# Nanobody mutations at the β-sheet face of MT2650

The nanobody covers a stretch of β-sheet and its neighbouring loops on MT2650, an uncharacterized protein from Mycobacterium tuberculosis. This surface mixes threonines and hydrophobic side chains with several charged residues. All structures and binding effects described here are computed, and none has been measured.

Target sequence: MYPCERVGLSFTETAPYLFRNTVDLAITPEQLFEVLADPQAWPRWATVITKVTWTSPEPFGAGTTRIVEMRGGIVGDEEFISWEPFTRMAFRFNECSTRAVGAFAEDYRVQAIPGGCRLTWTMAQKLAGPARPALFVFRPLLNLALRRFLRNLRRYTDARFAAAQQS

Starting nanobody, numbered sequentially rather than by an antibody scheme: QLQLVESGGGLVQAGGSMRLSCAASGTSSLLYTGWHRQAPGKQRELVARIFKDYIKYDDSVKGRFTISRDNTKNTVYLQMNSLKVEDTAVYYCAAVPDSDDDGSKSQLYWGQGTQVTVSS

Structure prediction before any mutation:
């Protein structure tokens, strides 16, 4: 594992690479946070993820940690820098199994809307090492993957909570 | 259910050494094992952990503390050398079971803690 720069919330606005995408969900903000806290849900929608392991006890908050395993054997050790039920959560990488990531953070902002909620997902990154030019060129493909993950999230949450809405 | 029992704590003089043990029962394997500590009036903080083959130490203990695991005994150790008064705390074992083969929850479990007191 290689150390990453320990960035704060301002990095989600100032990072060299920012990816911001939205999705409207037919679930409440409270139900969305139930999904975000569920380690078994993450691989169902963010399909690059293979396993999530929480390494801090509940209640979650700033300083909460987890370990995330991804396809290709990539591992991230993450620390939450914000956990605000039911409006926001954000985390950073403290360590990563690849040297290609100098800094990484994600910011999830949730707004209640008529009929559900709107998620704004910001992924912020600073690349490192000799692969930087290739990673820059492929940014549009990464953004397409992130949009697909948000569509997966909508499908997953529609299915997961459909029965509860009928009762 | 996964149960964790710490042992090996006690009183030691500064500069001394101590080894903590954490015996795990109720599961055949562990995905994550770690030691945390809590000093009076402070938050519980990570000391060292093992996740698969990845080991991490808090900066305050690097070079002085060593975490290890004996998979045949399902036991995690913390060897503490060159102890300082600021190492005084309750030390807690934490673990996540590898739930491939039973109904155990893949979640963090805690031991009851063992007191370590370092006198000057």

In the starting model, binder L31, Y32, F51 and V96 cover a patch formed by target T53, T55 and I67. Binder R49, K52 and K56 in CDR2 meet the target's acidic E69, D77 and E95, while binder L108 and W110 rest against the loop around target P57. Each trial modifies the current lead, meaning the best design so far, and is judged against it.

## Trial 1: F51→M

F51→M in CDR2 is predicted to diminish binding sharply. The phenylalanine lies against target T53, I67 and E69, whereas the methionine variant has no reliable docked arrangement. A flexible thioether may be a poor substitute for a broad, rigid ring spanning these strand residues. F51 stays.

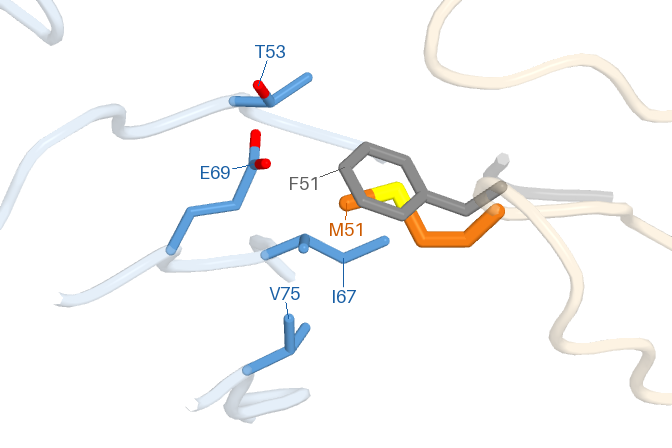
F51→M beside target T53, I67, E69 and V75, with the old side chain in gray, the new one in orange and target residues in blue. In every panel, a dashed line is a polar contact in that particular model; the text follows the consensus of the predictions, so the two can differ.

## Trial 2: K52→H

With K52→H, the nanobody is predicted to bind far worse. The CDR2 lysine forms a salt bridge with target E69, and without it the binder cannot be placed with any certainty. Histidine is shorter and mostly uncharged at neutral pH, so it probably cannot supply the same pairing. The lead keeps K52.

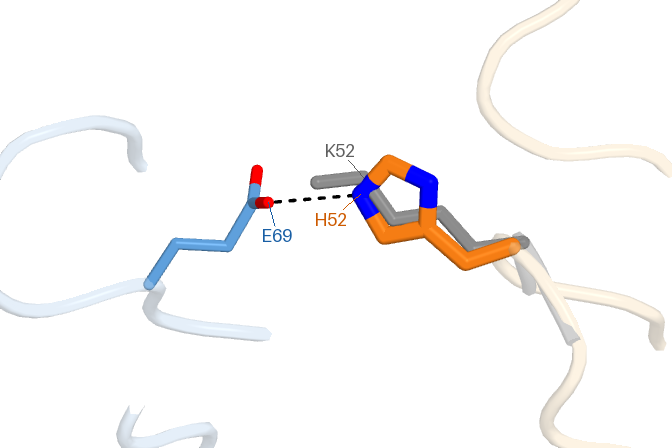
K52→H shown with target E69.

## Trial 3: K52→H/L108→W

K52→H/L108→W is expected to hurt badly. Besides replacing the partner of target E69, it enlarges the CDR3 leucine that sits against target T55, S56 and P57. No dependable complex emerges, and the pair is dropped. Tryptophan does not rescue the histidine variant, but its own effect is unknown.

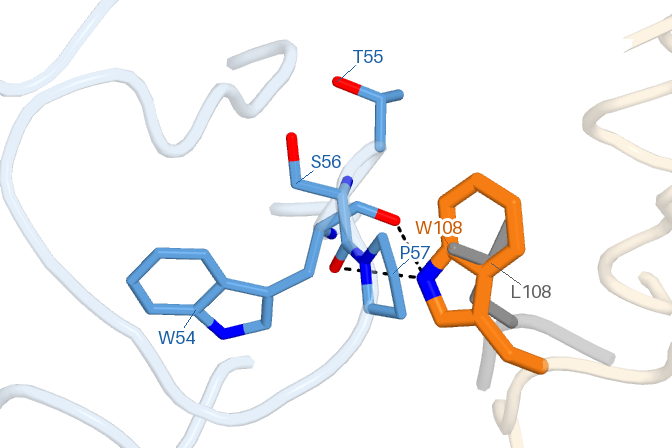
L108→W shown with target W54, T55, S56 and P57.

## Trial 4: Y32→V/D98→W

The modelled interface deteriorates with Y32→V/D98→W. In CDR1, tyrosine presses against target T55 and I67, while valine only grazes them and T53. In CDR3, aspartate brushes target K51, while tryptophan finds no consistent partner.

New packing appears elsewhere, with binder R49 on target I67, binder F51 on target V75 and binder K105 on target Q40, but R49 loses its salt bridge to target E95. Reduced coverage by position 32 is a plausible cause, though the two mutations cannot be separated here. Neither is kept.

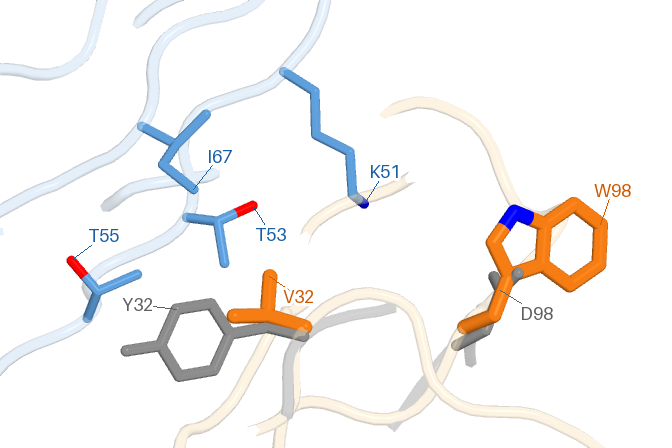
Y32→V/D98→W shown with target K51, T53, T55 and I67.

## Trial 5: Y32→T

Y32→T is predicted to impair binding severely. Like valine, threonine hardly reaches target T53, T55 and I67. Binder R49 now leans on target T55 and again loses its bridge to target E95. Both small, β-branched replacements seem too short to do the aromatic ring's job, and Y32 remains.

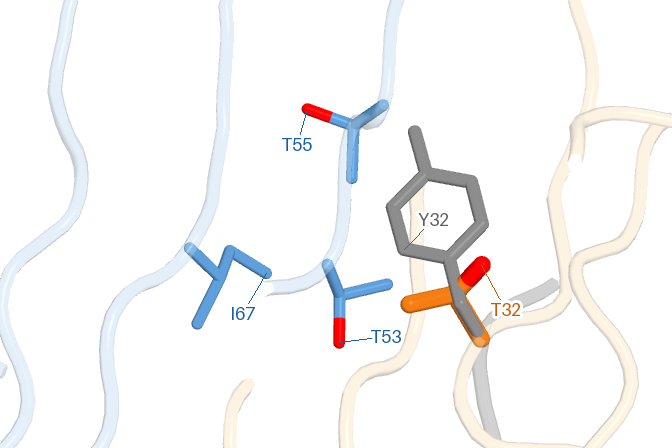
Y32→T shown with target T53, T55 and I67.

## Trial 6: L31→W

L31→W in CDR1 leaves predicted binding about the same. Leucine contacts target K51 and T53, whereas tryptophan covers target T53, I67 and E69. Binder F51 meanwhile trades target E69 for V75. The larger ring appears to redistribute packing without a net gain, so the lead keeps leucine.

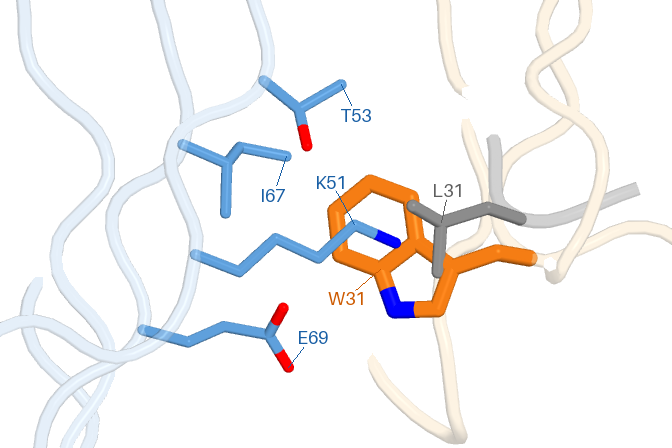
L31→W shown with target K51, T53, I67 and E69.

## Trial 7: K52→A

The K52→A variant is predicted to bind much worse and is set aside. Alanine has neither the charge nor the length to pair with target E69, and the binder's placement becomes unreliable. Together with the histidine result, this suggests that the salt bridge helps anchor the nanobody.

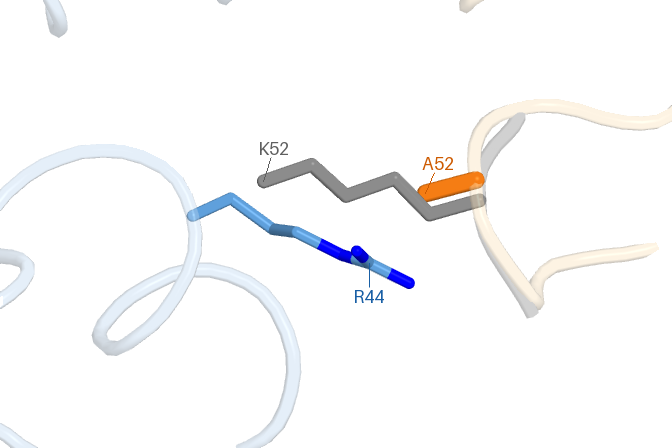
K52→A shown with target R44, with the old binder superimposed on the new pose.

## Trial 8: D100→N

D100→N is expected to make little difference. Neither side chain at this CDR3 position holds a lasting target contact in this comparison, which may be why removing the charge is tolerated. The starting design is still the current lead.

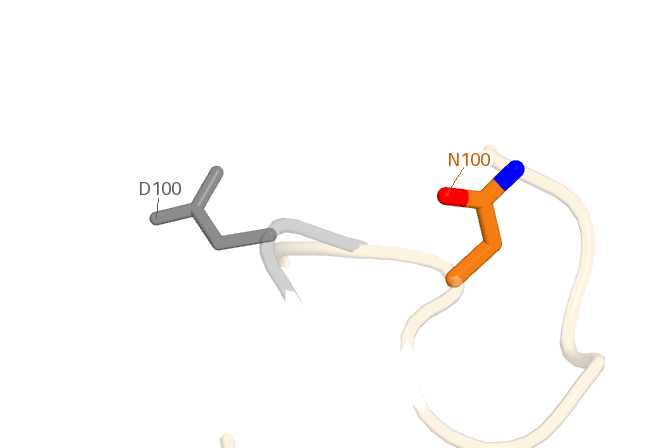
D100→N with the old binder superimposed on the new pose and no target residue near enough to draw.

## Trial 9: K52→R

K52→R is predicted to boost binding. Arginine preserves the salt bridge to target E69 and also packs against that residue. Its long side chain and flat guanidinium group probably provide the charge and reach that histidine and alanine lack, with more contact surface than lysine. This variant becomes the current lead.

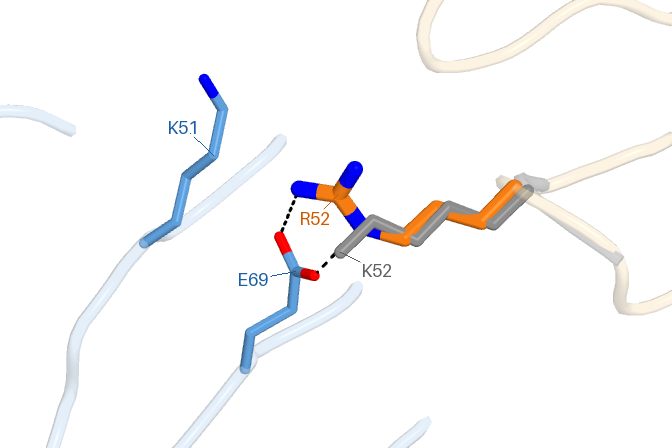
K52→R shown with target K51 and E69.

## Trial 10: Y54→M

Predicted binding is essentially unchanged by Y54→M in CDR2. In the current lead, tyrosine rests on target M1. Methionine reaches both target M1 and V75, but binder R52 loses its packing against target E69. The gain and loss may offset each other, and Y54 is retained.

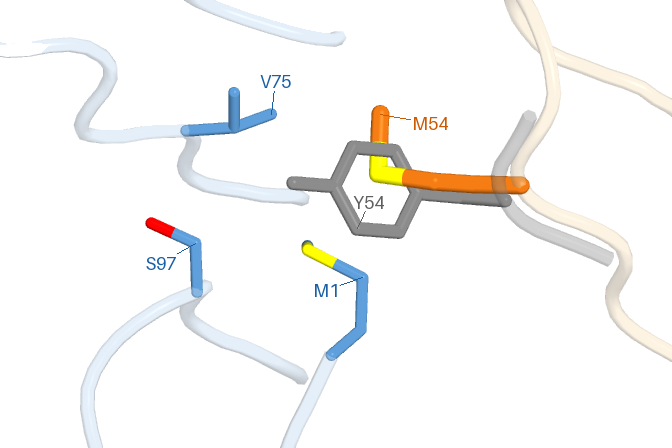
Y54→M shown with target M1, V75 and S97.

## Trial 11: I55→L/S106→N

The modelled interface improves slightly with I55→L/S106→N. Binder position 55 in CDR2 has no persistent target contact before or after. In CDR3, serine skims target K51, and the longer asparagine skims target T53 as well. These faint contacts do not show which mutation is responsible. Both join R52 in the current lead.

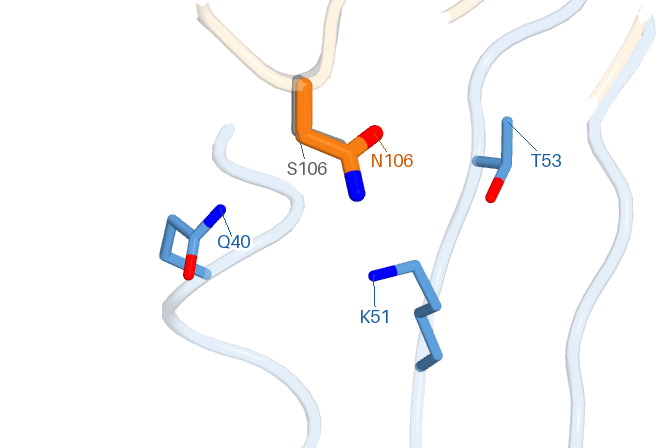
S106→N shown with target Q40, K51 and T53.

## Trial 12: L55→I

The reversion L55→I is expected to hurt slightly. Neither isomer engages the target steadily, yet contacts shift elsewhere. Binder L31, K56 and L108 lose their packing on target K51, E95 and T55, respectively. Target K51 gains a salt bridge with binder D98 but also lies near the like charge of binder R52.

Because binder N106 stays in place, this trial isolates a small predicted benefit from leucine, perhaps through the way it positions CDR2. L55 is kept.

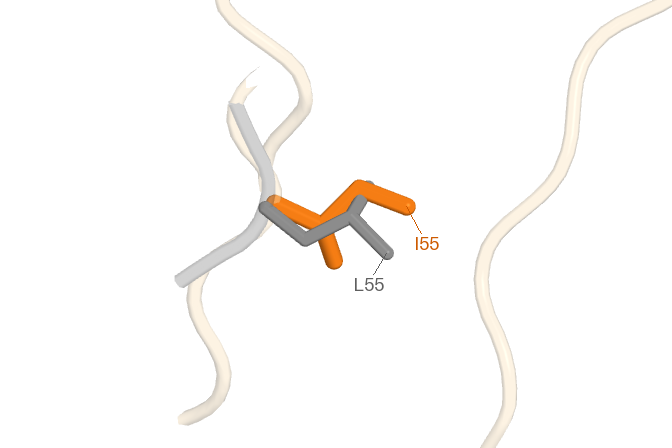
L55→I, with no target residue close enough to be shown.

## Trial 13: T33→S

T33→S in CDR1 is predicted neither to help nor to hurt appreciably. Neither residue makes a stable target contact, so the lost methyl group probably matters little to the interface. Binder R52 comes near target K51 with no evident net cost. The lead keeps T33.

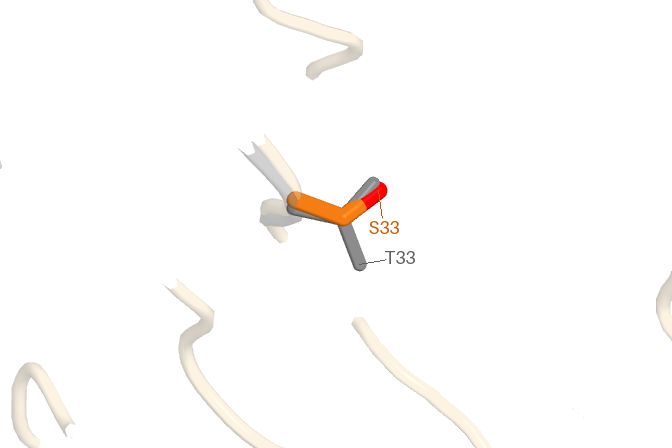
T33→S, with no target residue within drawing range.

## Trial 14: R49→H

R49→H in CDR2 is predicted to improve binding. Arginine forms salt bridges with target D77 and E95, while histidine makes only glancing contact with target I67 and D77. Elsewhere, binder N106 gains a hydrogen bond to the backbone of target V52, and binder K56 is no longer close to the like-charged target R6, although binder R52 approaches target K51.

One reading is that the smaller residue lets the nanobody settle more comfortably. Salt bridges also carry a desolvation cost, so these may contribute less than their presence suggests. H49 enters the current lead.

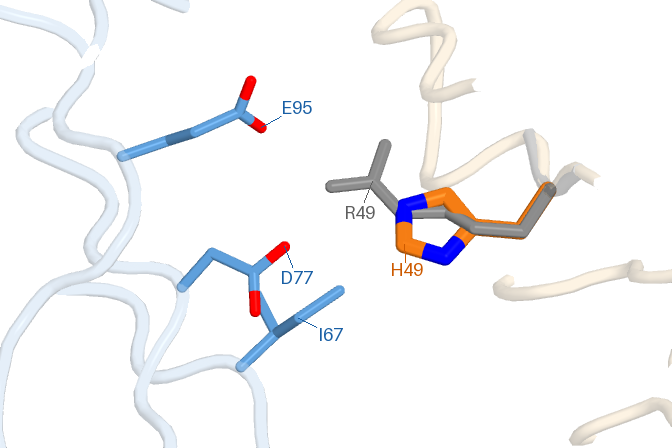
R49→H shown with target I67, D77 and E95.

## Trial 15: D98→Y

With D98→Y in CDR3, modelled binding stays about level. Aspartate's marginal contact with target K51 disappears, and tyrosine picks up no regular partner. Binder S99 forms a hydrogen bond to target K51, and binder R52 is no longer near that lysine. These seemingly favorable shifts bring no clear predicted gain, so D98 stays.

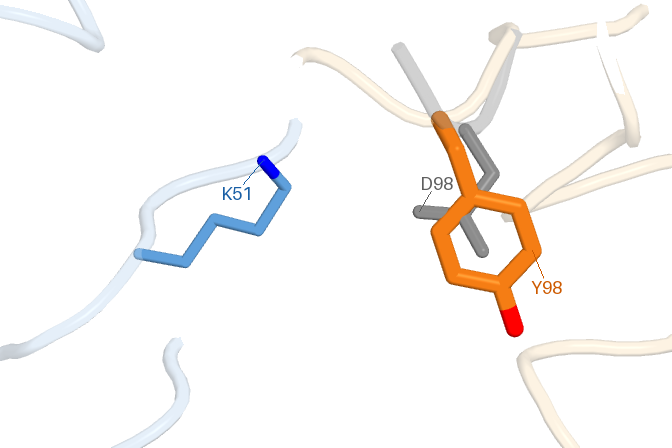
D98→Y shown with target K51.

## The resulting design

The best design overall comes from trial 14 and carries R49→H/K52→R/I55→L/S106→N. It is predicted to bind far better than the start, and its interface is modelled with confidence.

Final sequence: QLQLVESGGGLVQAGGSMRLSCAASGTSSLLYTGWHRQAPGKQRELVAHIFRDYLKYDDSVKGRFTISRDNTKNTVYLQMNSLKVEDTAVYYCAAVPDSDDDGSKNQLYWGQGTQVTVSS

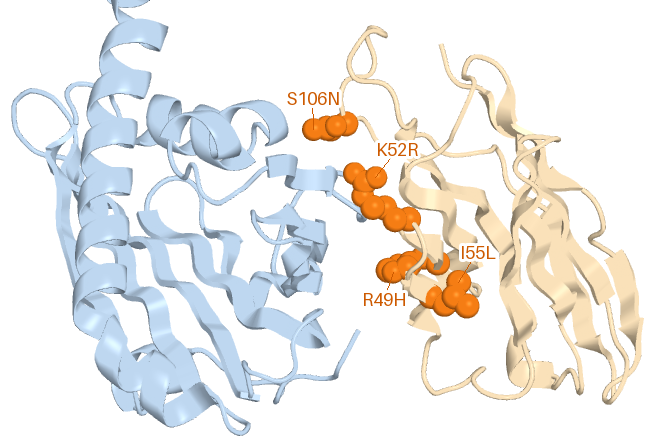
The whole final complex, with the target in pale blue, the binder in pale orange and the side chains of R49→H/K52→R/I55→L/S106→N as orange spheres.

## What MT2650 wants from a binder

The predictions favor aromatic coverage of the sheet, with binder F51 over target T53, I67 and E69 and binder Y32 against target T55. They also favor a long, positive side chain at binder position 52 to pair with target E69, with arginine ahead of lysine. Histidine is preferred to arginine at binder position 49, and leucine narrowly to isoleucine at 55.

Around this core, the final model places binder Y54 on target M1 and V75, and binder L108 and W110 along the target's T55–P57 loop. Binder K56 and D100 form salt bridges with target D77 and K51, respectively, and binder N106 meets target P39 and the V52 backbone. The trials do not establish that each of these contacts is needed, and the single mutations tried at binder positions 31, 33, 54, 98 and 100 change little.

On the binder, the predictions argue against methionine at 51, small β-branched residues at 32, and short or uncharged residues at 52.